The target was a bacterial phosphotransferase system EIIB component type 2/3 domain-containing protein.

Target sequence: MRIKSIMCCCGGGVGSSFIVQMNVESLLKKHGIEGVSVDHVSVSEISMHKVDLYVVGSDLAPFLKDKPRVVTLDNIMSMPELEEKPLAAFAAAEAE

Starting minibinder sequence: GPKENPTPEEAAIQRDKLRKIIRELRRNVPPEAADEARAAVRRGDIDGVRRIAEQYRDNPEAVALLMFMVALLTYYGPGDHAKEV

Here is the predicted structure of the unmutated complex.
């Protein structure tokens, strides 16, 4: 399937969630991936949103067990993790 | 850091990230503090950015943004991309 919507969240608050969103957007631009809506929300709202891919701090994974595609970040300050994990999720989705 | 000499394409991406973080920081701290952070980034003064983060330690939104600036400068080095923010 083609991912068209991504929701980002980090348990550290709005600033951390913004950082995740910003890095996902930069990754999409770097790889020429267009037509993808990227947003961030609070921890309390993340499970209420229906999107194609969730990119979240790993402490939030228990709240998203019913979601189809969840990327977990163990360290939102890790450049390799921020770049590699979302890209792998795009490749996996495309292979479906 | 591990990628101190980014390619021009990588440098443009990191410059844009730093600019976005500074813009978001202006929404979370007084203007003069955001200006100080930008100046520290332009000088490559990683310790200067850390000191501002310590000054704002009771503001977790500001700390997250400032410490991510530190992470970017550490990983990609303070080069021309940082001087251009």
């Amino acid at each position: 399937m083609r991912i068209k919507s991504i929701m980002c969240c980090c348990g550290g608050g709005v600033g951390s969630s913004f950082i995740v969103q910003m890095n996902v957007e930069s990754l999409l631009k770097k790889h020429g991936i267009e037509g993808v809506s990227v947003d961030h929300v609070s921890v309390s709202e993340i499970s209420m949103h229906k999107v194609d891919l969730y990119v979240v701090g790993s402490d939030l994974a228990p709240f998203l067990k019913d979601k189809p595609r969840v990327v977990t970040l163990d360290n939102i300050m890790s450049m390799p993790e921020l770049e590699e994990k979302p890209l792998a999720a795009f490749a996996a989705a495309e292979a479906e | 850091g591990p990628k101190e000499n980014p390619t021009p394409e990588e440098a443009a991406i990191q410059r844009d990230k730093l600019r976005k973080i500074i813009r978001e920081l202006r929404r979370n701290v007084p203007p003069e503090a955001a200006d100080e952070a930008r100046a520290a980034v332009r000088r490559g003064d990683i310790d200067g950015v850390r000191r501002i983060a310590e000054q704002y330690r009771d503001n977790p939104e500001a700390v997250a943004l400032l410490m991510f600036m530190v992470a970017l400068l550490t990983y990609y080095g303070p080069g021309d991309h940082a001087k251009e923010v």

All structures and binding effects described here were inferred by computation, and none was measured.

The first variant carried N28F, at a position in binder helix 1 where asparagine had no lasting contact with the target. The replacement was predicted to render the binder more potent and was carried forward. Phe28 only grazed target Val14, so added hydrophobic contact was a plausible but thinly supported explanation.

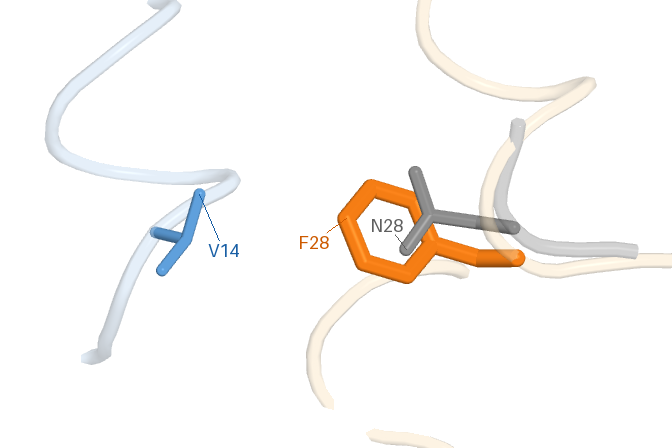
N28F beside target Val14, with the old side chain in gray, the new one in orange and the target in blue. These views use one predicted model apiece and draw its polar contacts as dashes; the description keeps to bonds found in a majority of the models.

In I13T+F68D, the residues replaced were Ile13 of helix 1, which lay against target Lys30, and Phe68 of helix 4, which sat among target Ile19, Met22, Asn23, Met77, Met79 and Leu82. When the pair was introduced into the best design so far, predicted binding was greatly weakened, and it was discarded. No reliable bound arrangement emerged. Burying a carboxylate in a largely nonpolar pocket was the likeliest cost, although the replacements were not tested separately.

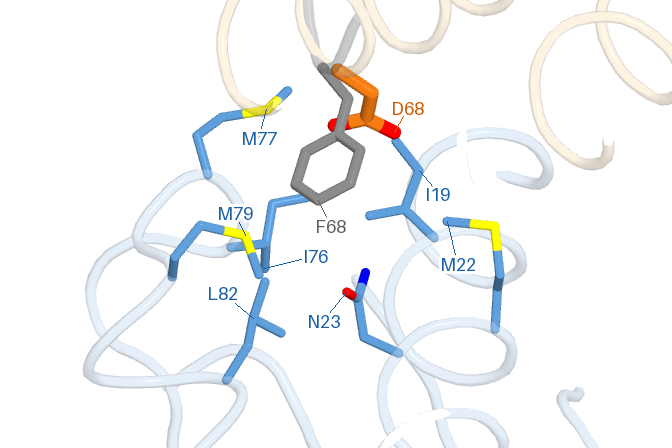
F68D overlaid on the earlier design's pose, with target Ile19, Met22, Asn23, Ile76, Met77, Met79 and Leu82.

Y76F removed the hydroxyl from a helix 4 tyrosine that contacted target Met79 and hydrogen-bonded to target Glu83. This variant was modelled as an about equally effective binder and was not retained. Phe76 kept the methionine contact, suggesting that the hydrogen bond had added little, as is common where water competes for polar groups.

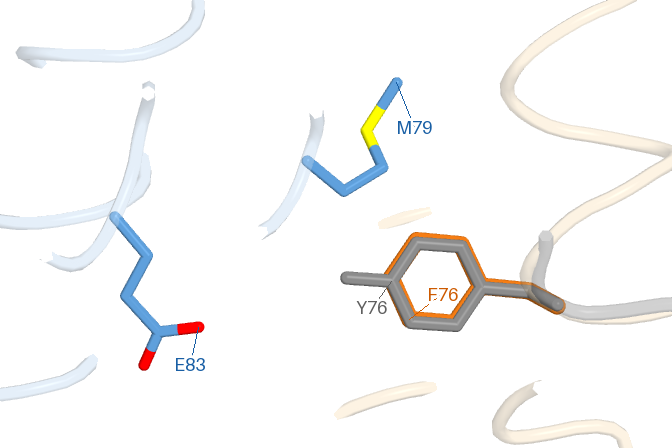
Y76F with target Met79 and Glu83.

M67Y replaced a helix 4 methionine that brushed target Met77. It was classified as affinity-neutral in the prediction and set aside. Tyr67 was just as peripheral, which probably explained the tolerance. Elsewhere, binder Ala64 met target Ser16, and binder Lys3 approached the like-charged target Lys30.

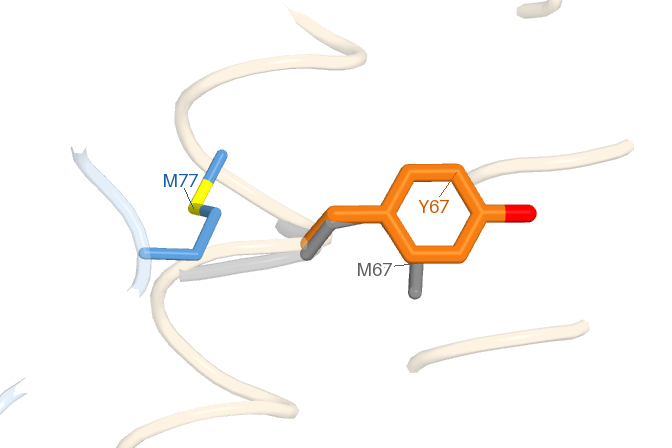
M67Y with target Met77.

A71V enlarged another helix 4 residue in marginal contact with target Met77. It rendered the binder more potent in the model and joined N28F in the best design so far. Val71 rested against that methionine, while binder Leu72 lost contact with target Met79. The added methyl groups probably filled nonpolar space that alanine had left open.

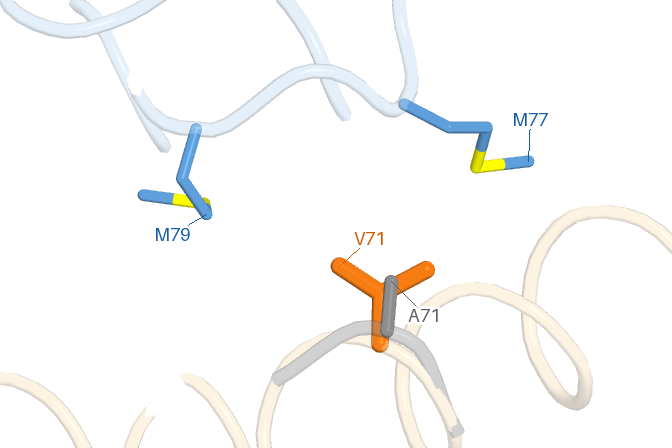
A71V with target Met77 and Met79.

I13L+F68Y altered the isoleucine beside target Lys30 and the phenylalanine in the target's methionine-rich pocket. With these replacements, computed binding was greatly weakened, and neither was kept. Both new residues preserved the earlier contacts, and Tyr68 added a hydrogen bond to target Asn23. Binder Asp16 also gained a salt bridge to target Lys29, and binder Leu72 regained target Met79. These contacts did not explain the loss. Burial of the hydroxyl may have been costly, but an effect of Leu13 could not be excluded.

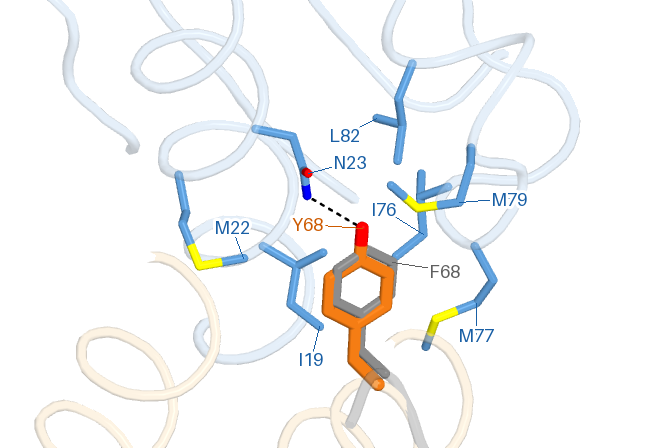
F68Y with target Ile19, Met22, Asn23, Ile76, Met77, Met79 and Leu82.

L65I shifted the branch point of a helix 4 side chain that by then touched target Gly15, Phe18 and Ile19. The variant was predicted to be a comparably effective binder, and leucine stayed. Ile65 retained only the glycine contact, so the contacts did not account for the unchanged outcome.

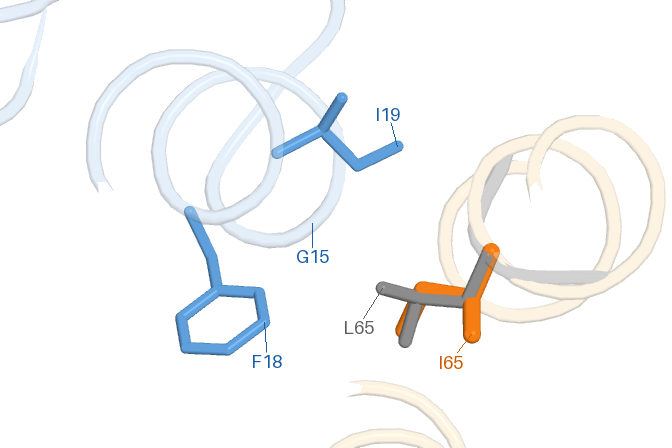
L65I with target Gly15, Phe18 and Ile19.

E24F replaced a helix 1 glutamate lying against target Phe18. Its computed classification was affinity-neutral, and it was not adopted. Phe24 reached target Val14 as well as Phe18, and binder Tyr75 gained a hydrogen bond to target Glu83. The added contacts apparently brought no net benefit.

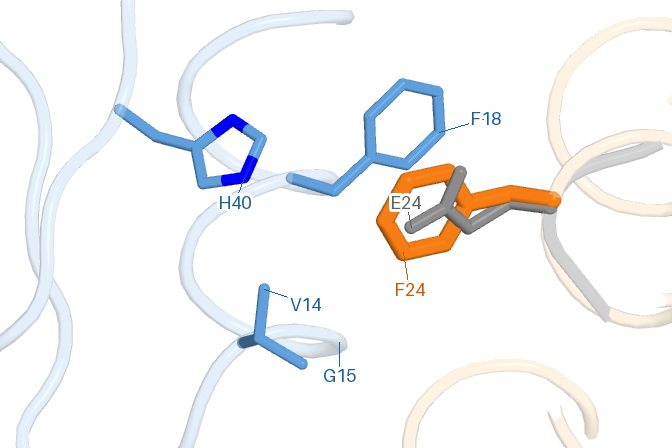
E24F with target Val14, Gly15, Phe18 and His40.

K20Y changed a helix 1 lysine that leaned on target Met22. It was predicted to render the binder far less potent and was rejected. The variant could not be placed on the target with confidence. A rigid ring may have fitted poorly where the slender, flexible lysine chain had lain.

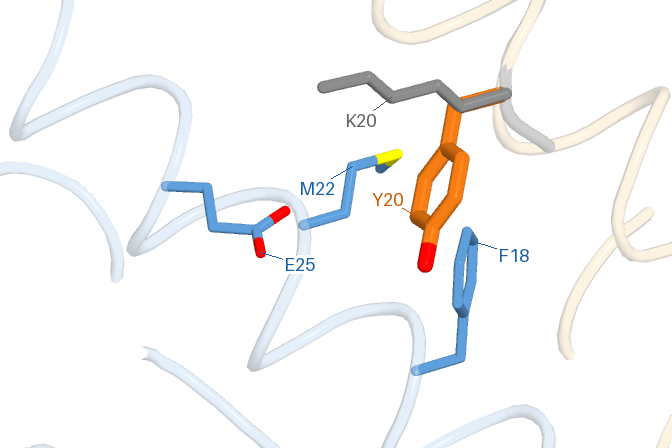
K20Y overlaid on the earlier design's pose, with target Phe18, Met22 and Glu25.

F68R replaced only the phenylalanine enclosed by target Ile19, Met22, Asn23, Met77, Met79 and Leu82. On its introduction, modelled binding was severely weakened, so Phe68 remained. No dependable complex was obtained. Together with the aspartate and tyrosine variants, this suggested that the pocket disfavored polar groups, whatever their charge.

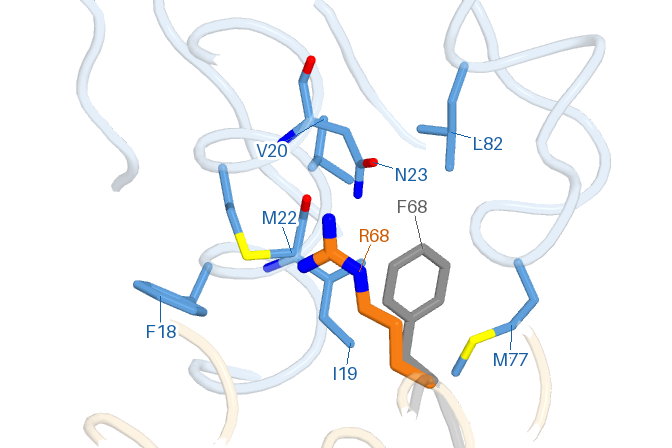
F68R overlaid on the earlier design's pose, with target Phe18, Ile19, Val20, Met22, Asn23, Met77 and Leu82.

A64P+L66F altered helix 4, where Ala64 lightly touched target Gly15, Ser16, Ile19 and Met77, and Leu66 had no persistent target contact. The variant was expected to bind about as well as the best design so far and was not pursued. Pro64 settled against target Ser16, while Phe66 stayed off the interface. The compact proline presumably fitted the available space.

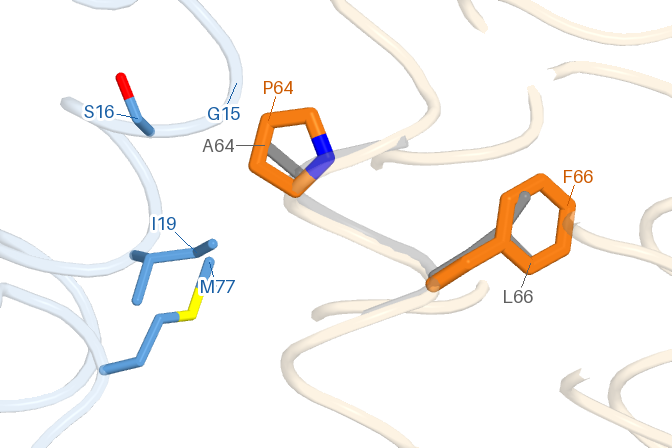
A64P+L66F with target Gly15, Ser16, Ile19 and Met77.

D16R+F28I altered helix 1, where Asp16 skimmed target Lys29 and Phe28 now rested on target Val14. The pair was classified computationally as affinity-reducing and dropped. Arg16 lay against the like-charged lysine, and Ile28 made no sustained contact. Binder Val71 gained target Met79, while binder Leu65 lost target Gly15. Charge repulsion, loss of the ring's reach, or both could have been responsible.

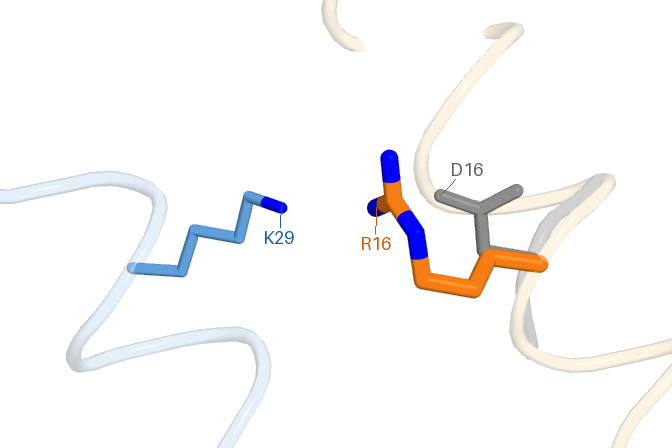
D16R with target Lys29.

I21L+E61D involved both contacting helices. Binder Ile21 touched target Met22, while binder Glu61 contacted target Gly13 and Val14 and hydrogen-bonded to the target backbone at Val14 and Gly15. The pair was predicted to render the binder more potent and was carried forward. Leu21 spanned target Phe18 and Met22, and Asp61 kept the backbone bonds while lying against target Gly15. Broader nonpolar packing or a shorter, less mobile carboxylate at the start of the target helix may have helped, but neither replacement could be credited alone.

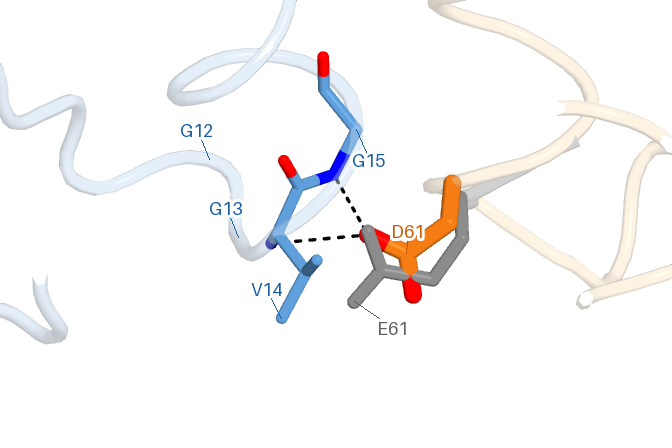
E61D with target Gly12, Gly13, Val14 and Gly15.

K20A+L65Q replaced the lysine on target Met22 and the leucine on target Gly15, Phe18 and Ile19. When both entered the best design so far, predicted binding was greatly weakened, and they were discarded. The bound geometry was uncertain. Truncation probably uncovered the methionine, and glutamine may have brought an amide onto a nonpolar surface, though their shares of the loss were unresolved.

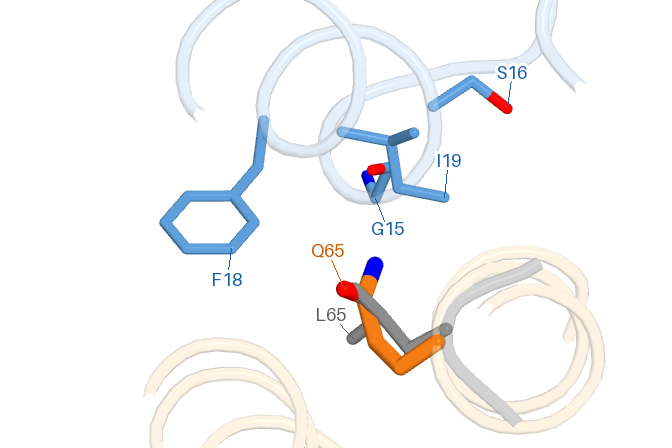
L65Q overlaid on the earlier design's pose, with target Gly15, Ser16, Phe18 and Ile19.

D61V+A64L replaced the aspartate bonded to the target backbone at Val14 and Gly15, and the alanine loosely adjoining target Gly15, Ser16, Ile19 and Met77. The variant was modelled as a weaker binder and was not kept. Leu64 engaged those neighbors more closely, but Val61 lost the hydrogen bonds and made only faint contact. Binder Phe28 and Leu65 lost target Val14 and Gly15, respectively, while binder Asp16 formed a salt bridge with target Lys29. The missing backbone bonds or crowding by leucine may have outweighed the gains.

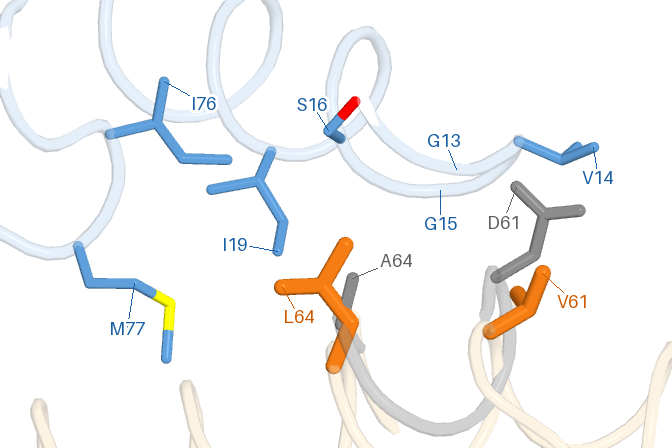
D61V+A64L with target Gly13, Val14, Gly15, Ser16, Ile19, Ile76 and Met77.

L21W enlarged the helix 1 residue contacting target Phe18 and Met22. Its predicted classification was strongly affinity-reducing, and leucine was retained. No trustworthy binding mode was found. The indole was probably too large for a site that had accommodated isoleucine and leucine.

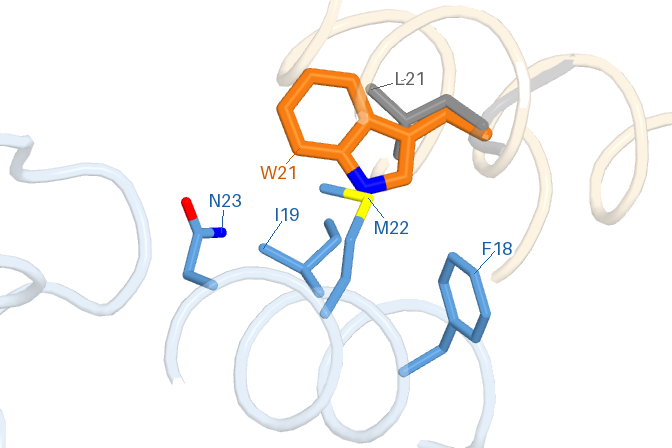
L21W overlaid on the earlier design's pose, with target Phe18, Ile19, Met22 and Asn23.

L65F placed a ring where leucine met target Gly15, Phe18 and Ile19. It rendered the binder far less potent in the model and was rejected. Its contacts could not be assigned reliably. Since isoleucine had been tolerated, excess bulk was a likely cause.

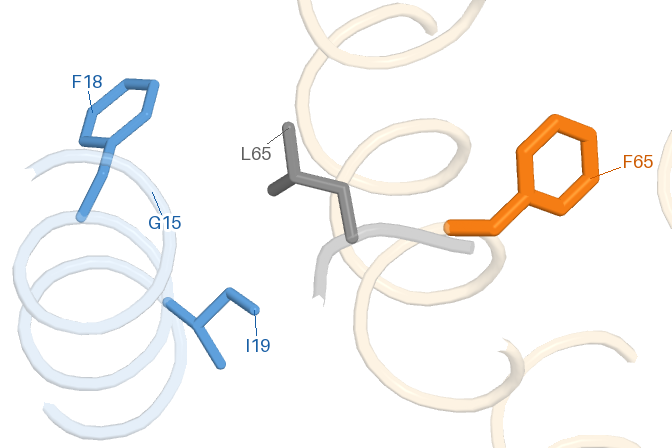
L65F with target Gly15, Phe18 and Ile19.

E24K reversed the charge of the helix 1 residue beside target Phe18. Its introduction left computed binding essentially unchanged, and glutamate stayed. Lys24 kept the same contact. With acidic, basic and aromatic residues faring alike, this position appeared to be permissive.

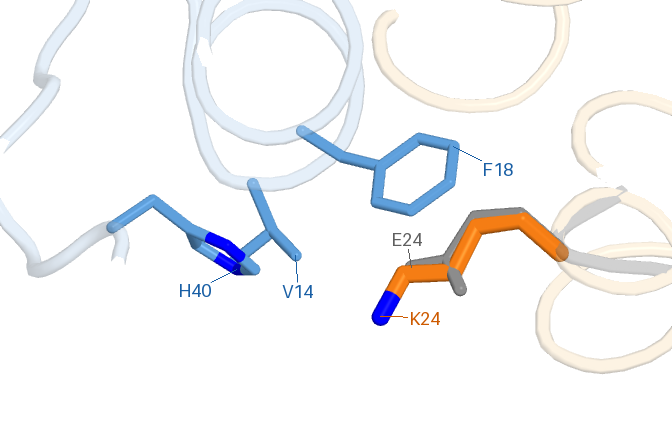
E24K with target Val14, Phe18 and His40.

F28S exchanged the ring resting on target Val14 for a small polar side chain. The variant was predicted to be a much weaker binder and was not adopted. Ser28 had no stable target contact, although binder Asp61 now touched that valine. Asparagine and isoleucine had also failed to engage the target from here, supporting the inference that a long hydrophobic side chain was useful.

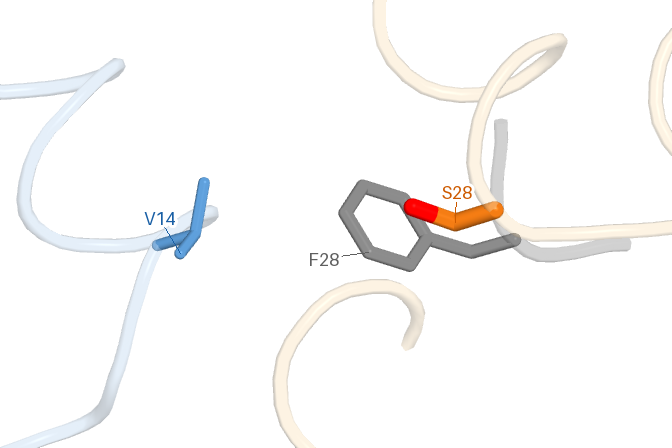
F28S with target Val14.

The best design overall was N28F+A71V+I21L+E61D. It had a confidently modelled interface and was predicted to bind far better than the starting design.

Final sequence: GPKENPTPEEAAIQRDKLRKLIRELRRFVPPEAADEARAAVRRGDIDGVRRIAEQYRDNPDAVALLMFMVVLLTYYGPGDHAKEV

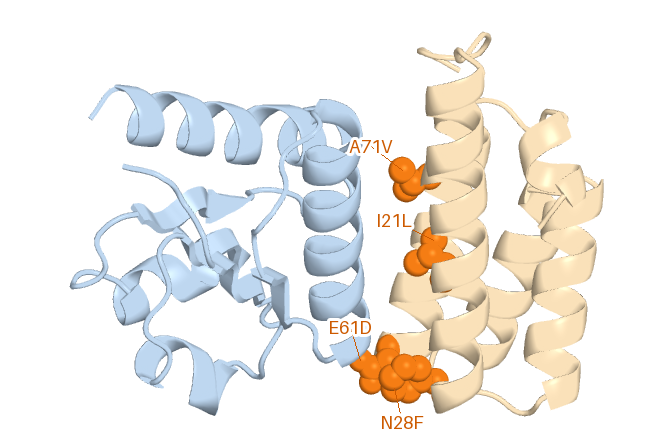
The final complex, with the target in pale blue, the binder in pale orange and side chains differing from the start as orange spheres.

Taken together, the predictions favored a closely fitted, mainly hydrophobic interface formed by binder helices 1 and 4. At its center, binder Phe68 occupied the pocket of target Ile19, Met22, Asn23, Met77, Met79 and Leu82. Medium aliphatic side chains suited binder positions 21 and 65 near target Phe18, lysine suited position 20 beside target Met22, and phenylalanine at position 28 reached target Val14. Valine was preferred to alanine at position 71, although its contact with target Met77 was not prominent in the final model. A carboxylate at position 61 bonded to the target backbone at Val14 and Gly15, with aspartate favored in combination with Leu21. The final model also paired binder Glu10 with target Lys30 and binder Lys17 with target Asn23, but neither position was varied.

Binder positions 24 and 67 tolerated the replacements tried, and the Tyr76 hydroxyl appeared dispensable. The predictions disfavored charged or polar groups at position 68, bulky aromatic rings at positions 20, 21 and 65, and a small polar residue at position 28. On the weaker evidence of paired replacements, they also argued against losing the carboxylate at position 61, truncating Lys20, making position 65 polar, or placing a positive charge beside target Lys29.